Reading an antibody interface with a DUF1488 protein, variant by variant

The target is a DUF1488 domain-containing protein, or possibly one domain of it: MEQSLRNFALSHNGQSVTFDIVVQKRAIGCSITRDALERHFWLERGADESHLSKAFGNGQRRITAVAERKALAKGSTHVLITADDFEYR

The starting binder is an antibody Fv with a heavy and a light chain: VH: QVQLQQSGPRLVRPSQTLSLTCAISGDSVSSTSYRWSWIRQSPSRGLEWLGRTYYLSKFYNDYAVSVKSRITVNPDTSRNQFTLQLNSVTPEDTALYYCAREQRANDGPYIAYWGQGTLVTVSS VL: QSALTQPASVSGSPGQSITISCTGTSSDIEFMDGVSWYQQHPDKAPKVLLYDASKRPSGVSSRFSGSKSGNTASLTISGLQAEDQADYHCSSIDDYNAYVFGGGTKLTVL

The site is mostly helical. One stretch of the target runs from E38, R39 and H40 into a loop bearing F41, W42 and R45. Another presents three arginines, R61, R62 and R69, alongside the nonpolar A65 and V66. The end of the chain adds F86, E87, Y88 and R89.

Binder residues are marked heavy or light, and numbering runs sequentially along each chain, with no antibody numbering scheme. Every structure and effect described here comes from computation, and none has been measured.

Now, when it comes to light N97->S, predicted binding to the target gets better. In CDR-L3, the asparagine rests against target H40 and hydrogen bonds to it. Serine keeps a bond to H40 and adds one to target R62, so its small hydroxyl may be better placed to link the two in this setting. This variant becomes the running best.

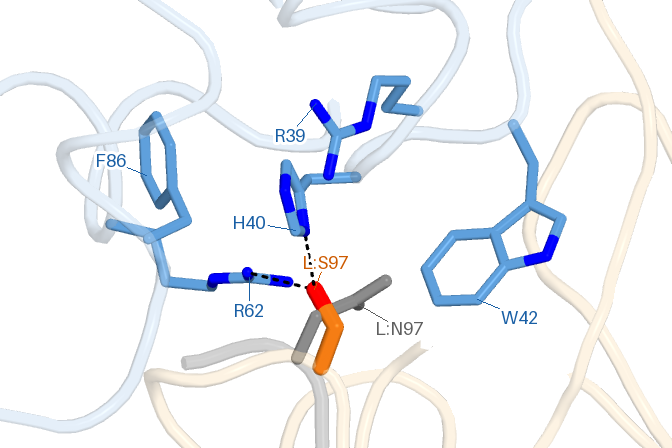
Light N97->S is shown with the old side chain in gray, the new one in orange, and target R39, H40, W42, R62 and F86 in blue. In every panel, a dashed line is a polar contact in that particular model; a bond that most other predictions lack is treated as absent in the text.

If the binder undergoes heavy R35->W and heavy P109->Y, its complex with the target is predicted to form far less readily. Heavy R35, in CDR-H1, hydrogen bonds to the backbone of target E38 and R39, and both it and heavy P109, in CDR-H3, lie against target W42. The variant cannot be placed reliably on the target, so its contacts are unknown. Two large rings may crowd W42, but neither can be blamed separately, and both are dropped.

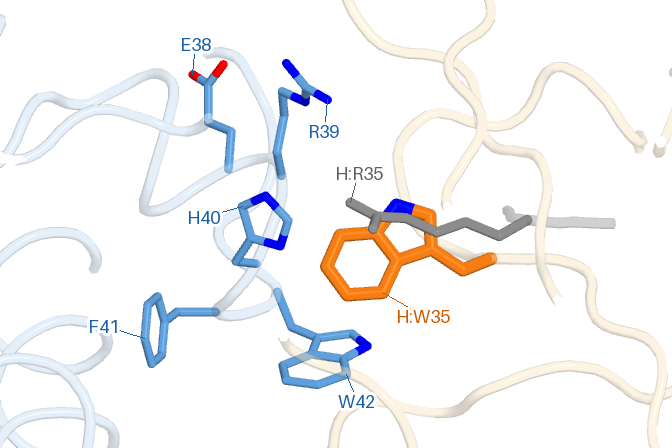
Heavy R35->W is shown with target E38, R39, H40, F41 and W42.

If you make light F31->D and light S97->T in this binder, predicted binding goes down sharply. Light F31, in CDR-L1, had leaned on target R61, while light S97 bonded to target H40 and R62. No trustworthy model of the new complex emerges. Threonine's extra methyl might fit poorly, though the pair cannot tell us which mutation does the harm. Neither is carried forward from this variant.

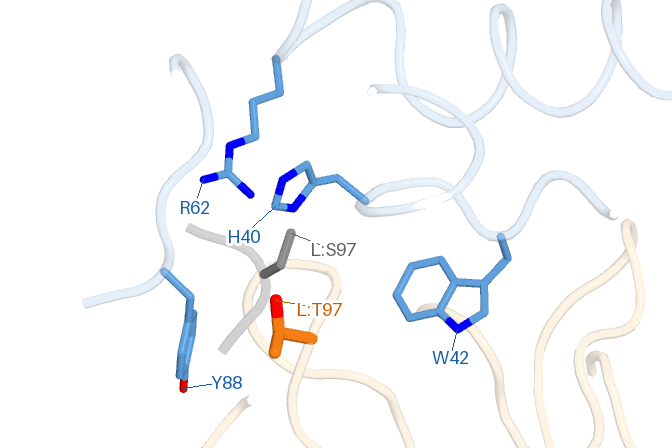
Light S97->T is shown with target H40, W42, R62 and Y88.

What happens to predicted binding with light S97->Q is that it falls a long way. The serine's bonds to target H40 and R62 give way to a complex too uncertain to interpret. Glutamine can hydrogen bond too, so the likelier problem is length: its polar tip may overshoot partners that a shorter side chain meets comfortably. Serine stays.

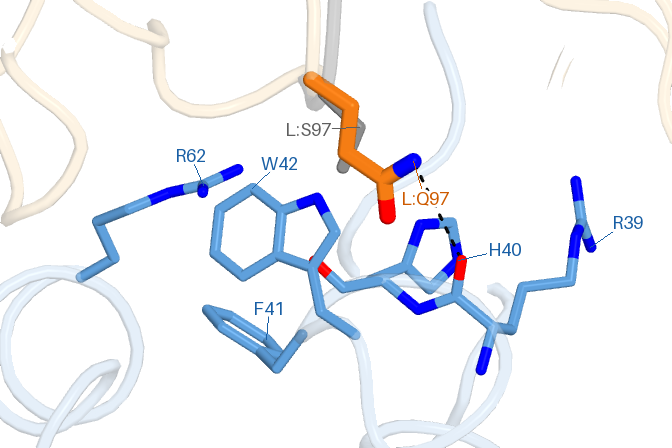
Light S97->Q is shown with target R39, H40, F41, W42 and R62.

When it comes to heavy R35->Y, heavy Y54->R and heavy N106->D together, modelled binding gets much worse. Beforehand, heavy R35 holds the target backbone at E38 and R39, heavy Y54 in CDR-H2 bonds to target R39, and the backbone of heavy N106 in CDR-H3 bonds to target N58. Afterward there is no dependable arrangement to inspect. Disturbing two partners of R39 at once is a plausible cause, and the running best is unchanged.

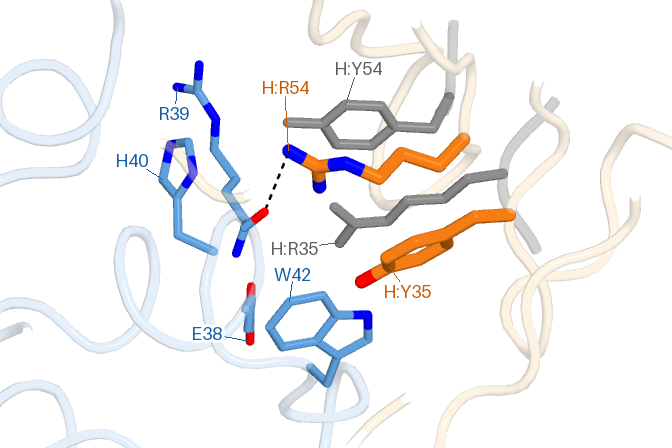
Heavy R35->Y and heavy Y54->R are shown with target E38, R39, H40 and W42.

If the binder undergoes light D33->Q, the complex is expected to form about as readily. This CDR-L1 aspartate only grazes target R62. Glutamine brushes a wider patch, including target H40, W42, N58 and R62, without settling firmly on any of it, and heavy D107 loses its salt bridge to target K54. Simply coming near more residues seems to earn little, and the aspartate is kept.

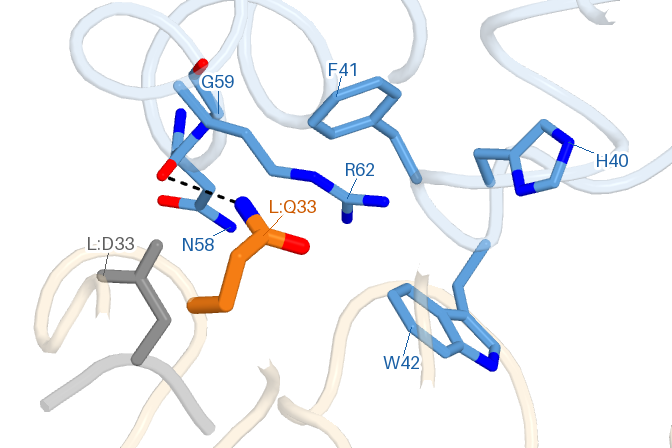
Light D33->Q is shown with target H40, F41, W42, N58, G59 and R62.

If you make light Y96->L, predicted binding goes down. The CDR-L3 tyrosine lies against target E87 and Y88, and leucine touches both of these plus F86, so the contacts alone do not explain the loss. A broad aromatic ring may suit this surface better. Heavy D62 also ends up near target E87, where their negative charges could repel. Tyrosine stays.

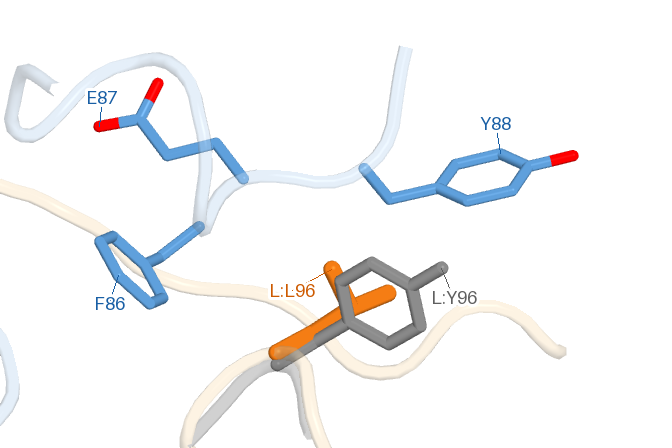
Light Y96->L is shown with target F86, E87 and Y88.

What happens with heavy Y54->R alone is that computed binding goes down. Tyrosine hydrogen bonds to target R39. Arginine reaches that residue's backbone and presses against it, but also sets one positive charge beside another. Nearby, heavy R35 loses its bond to the backbone of target E38, and heavy L56 loses its bond to target R45. Repulsion probably unsettles this patch, and the mutation is dropped.

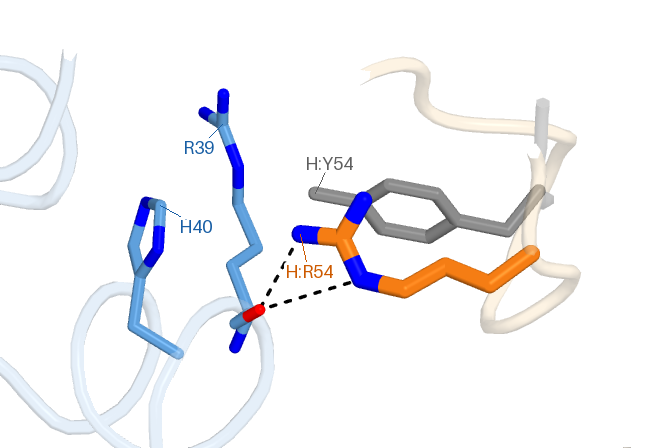
Heavy Y54->R is shown with target R39 and H40.

Now, when it comes to heavy R35->F with light D95->W, predicted binding stays about where it was. Phenylalanine keeps contact with target W42 but cannot make the arginine's bonds to the target backbone. In CDR-L3, light D95 had only skimmed target R62 and F86, whereas tryptophan covers A65, V66 and R69 and bonds to R62 through its own backbone. A gain on one chain may offset a loss on the other, though neither is tested alone. The pair is not kept.

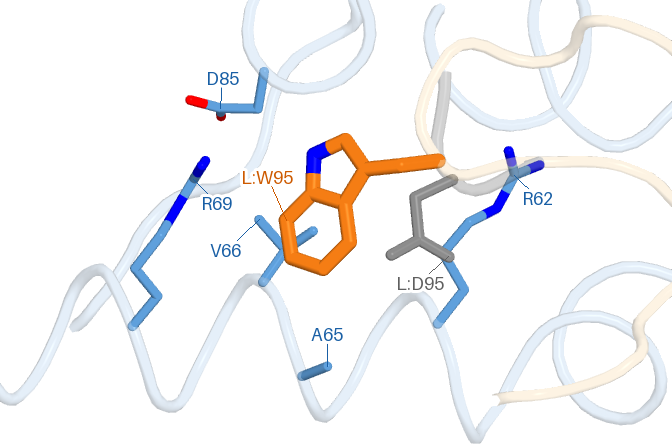
Light D95->W is shown with target R62, A65, V66, R69 and D85.

If the binder undergoes heavy R35->Y and heavy D107->W, the complex is predicted to form less readily. Tyrosine still meets target W42 and bonds to the backbone of R39, but misses E38. In CDR-H3, tryptophan exchanges a salt bridge with target K54 and a hydrogen bond to N58 for packing against H51 and K54. The added bulk apparently fails to repay the lost polar contacts, and both mutations are set aside.

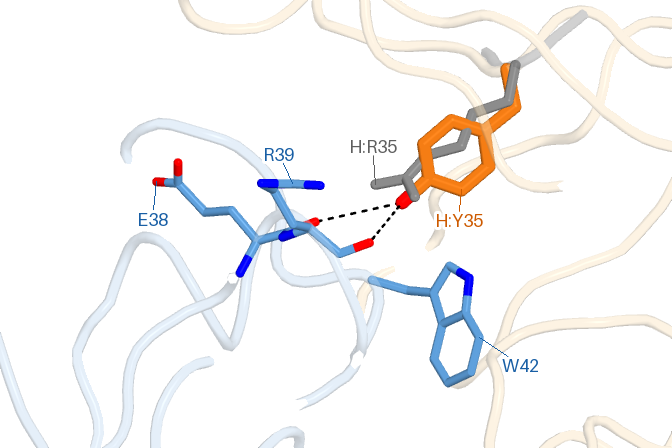
Heavy R35->Y is shown with target E38, R39 and W42.

If you make heavy R35->V by itself, modelled binding goes down. Valine has no lasting contact with the target, giving up both the backbone bonds at E38 and R39 and the packing against W42. The salt bridge from heavy D107 to target K54 disappears too. This isolates the value of the arginine, which probably lies in a long stem for packing and a tip that donates hydrogen bonds. It stays in the running best.

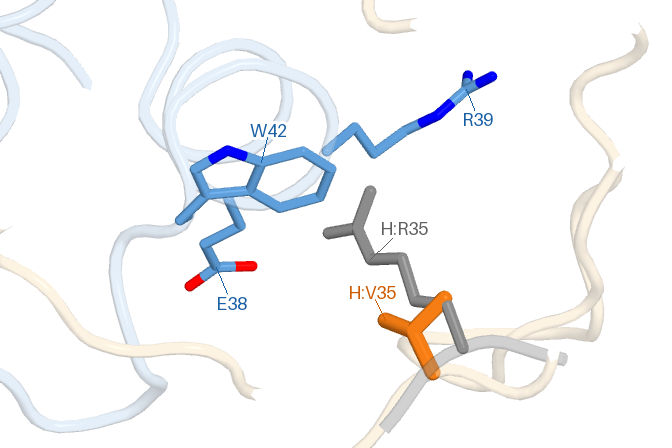
Heavy R35->V is shown with target E38, R39 and W42.

What happens to predicted binding with heavy P109->G and light F31->D is that it goes up a great deal. Glycine hardly reaches target W42, where proline had rested. Aspartate lies against target R61 as phenylalanine did, now with a complementary charge. Elsewhere, heavy D62 gains a salt bridge to target R39, and heavy Y54 and heavy S57 settle against target R39 and R45 respectively, while a hydrogen bond to R45 and the salt bridge to K54 are lost.

Removing the rigid proline may let CDR-H3 relax and the binder reseat itself, but the credit belongs to the pair. Light F31->D also appeared in the much poorer variant with light S97->T, so its company evidently matters. Both mutations enter the running best.

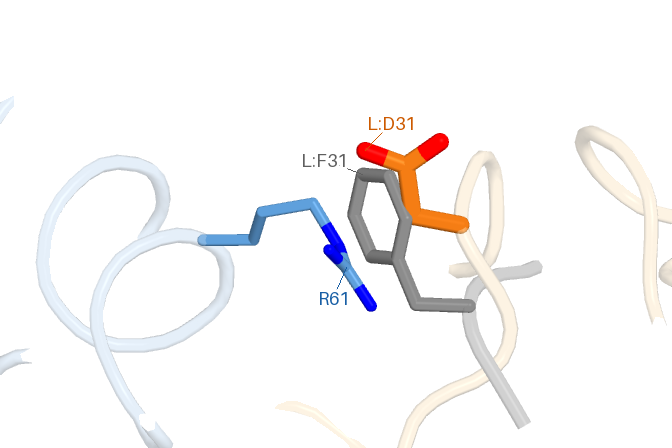
Light F31->D is shown with target R61.

When it comes to heavy R104->K, heavy G108->V and light S97->N, predicted binding gets better. In CDR-H3, lysine keeps the arginine's packing against target W42 and its bond to that residue's backbone, but loses a salt bridge to E44. Valine grazes target R62 as well as the W42 that glycine brushed. The restored asparagine holds target H40 and gives up the bond to R62.

These local changes do not obviously explain the gain. It may come from further off, where heavy D107 now meets target F41 and N58 and heavy V65 meets target R89, although hydrogen bonds to Y88 are lost. All three mutations are carried forward, without showing that asparagine itself beats serine here.

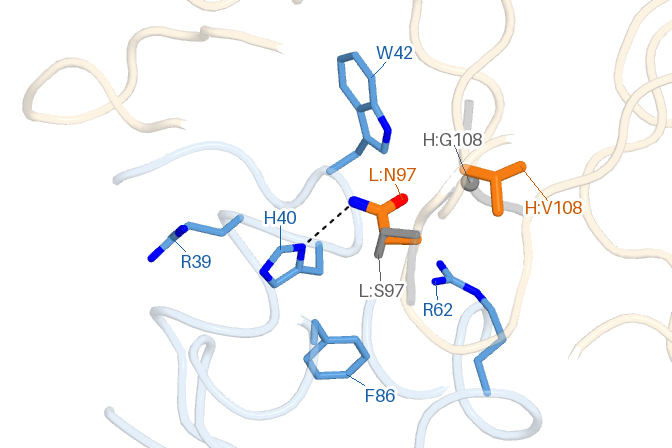
Light S97->N and heavy G108->V are shown with target R39, H40, W42, R62 and F86.

If the binder undergoes heavy Y34->F, the complex is expected to form about as readily. Either ring at this CDR-H1 position makes only glancing contact with target W42, which suggests that the hydroxyl does little for the interface. The running best keeps tyrosine.

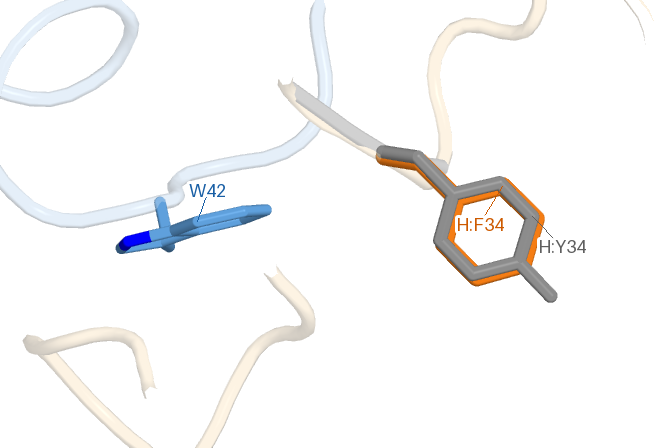
Heavy Y34->F is shown with target W42.

If you make light D28->S, light D94->E and light Y96->H, predicted binding drops steeply. Light D28, in CDR-L1, had formed a salt bridge with target R69, and serine finds no stable partner. In CDR-L3, histidine stays against target F86 and Y88 and adds E87, but loses the tyrosine's contact with V66 and its bond to R69. Glutamate gains a hydrogen bond to target Y88, which aspartate only brushed. Since the backbone of light S27 also lets go of target R69, stripping that arginine of partners is a likely cause, though no single mutation is isolated. None is kept.

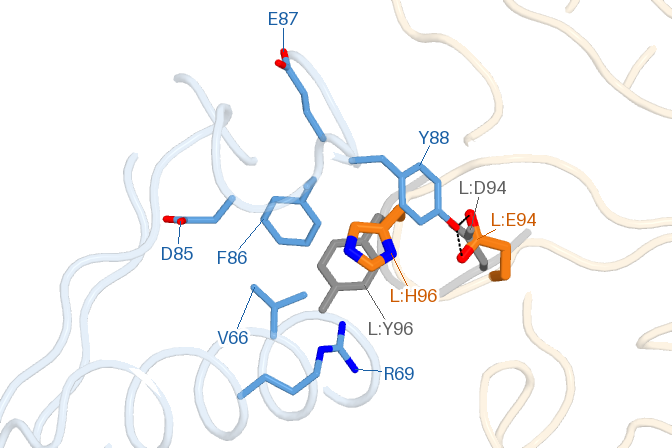
Light Y96->H and light D94->E are shown with target V66, R69, D85, F86, E87 and Y88.

What happens to computed binding with heavy G109->M is that it goes down a great deal. Methionine presses against target W42, which glycine scarcely touched, but heavy E102 loses its contact with W42, heavy K104 loses its bond to the W42 backbone, and heavy D107 leaves target F41. New salt bridges to target K54 and R62 do not make up for it. The long side chain seems to displace the rest of CDR-H3, a reading that also fits the poor variant containing heavy P109->Y. Glycine stays.

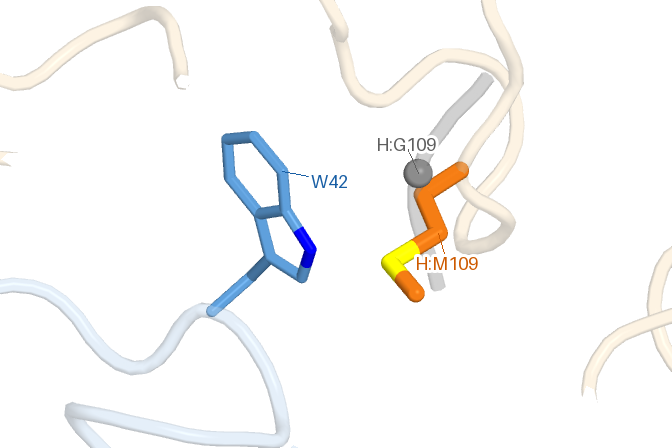
Heavy G109->M is shown with target W42.

The best design overall carries heavy R104->K, heavy G108->V, heavy P109->G and light F31->D, with light 97 back at its starting asparagine. It is predicted to bind far better than the start, and its modelled interface is a confident one. Its sequence is: VH: QVQLQQSGPRLVRPSQTLSLTCAISGDSVSSTSYRWSWIRQSPSRGLEWLGRTYYLSKFYNDYAVSVKSRITVNPDTSRNQFTLQLNSVTPEDTALYYCAREQKANDVGYIAYWGQGTLVTVSS VL: QSALTQPASVSGSPGQSITISCTGTSSDIEDMDGVSWYQQHPDKAPKVLLYDASKRPSGVSSRFSGSKSGNTASLTISGLQAEDQADYHCSSIDDYNAYVFGGGTKLTVL

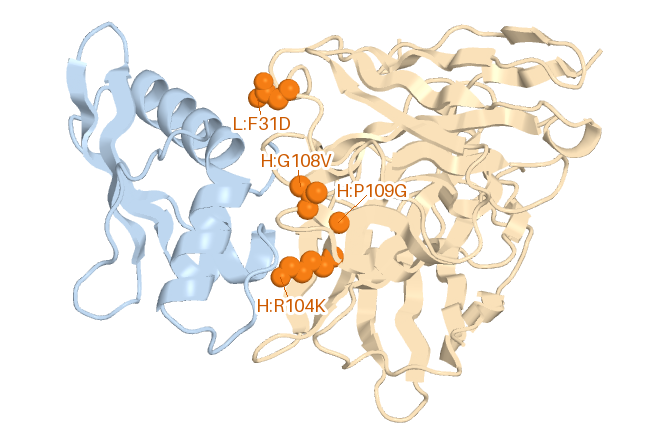
The whole final complex is shown with the target in pale blue, the binder in pale orange, and the side chains that differ from the start as orange spheres.

Against this target, the predictions favor acidic side chains facing the arginines. In the final model, heavy D62 pairs with target R39, light D33 with target R61, heavy D107 with target R62, and light D28 and light D95 with target R69, though these pairings are mostly seen in the structure and not tested one by one. Single mutations give firmer support to arginine at heavy 35 for the target backbone at E38 and R39, tyrosine at heavy 54 beside target R39, and tyrosine at light 96 on the patch around target Y88.

They also favor leaving room. Heavy 109 does best as glycine, in a design that also has aspartate at light 31, with heavy E102 and heavy K104 lying against target W42. Light 97 suits a short hydrogen bonding side chain, serine or asparagine, next to target H40. The things to avoid, by these predictions, are bulk at heavy 109, the longer glutamine at light 97, a positive charge at heavy 54, and changes that leave target R69 short of partners.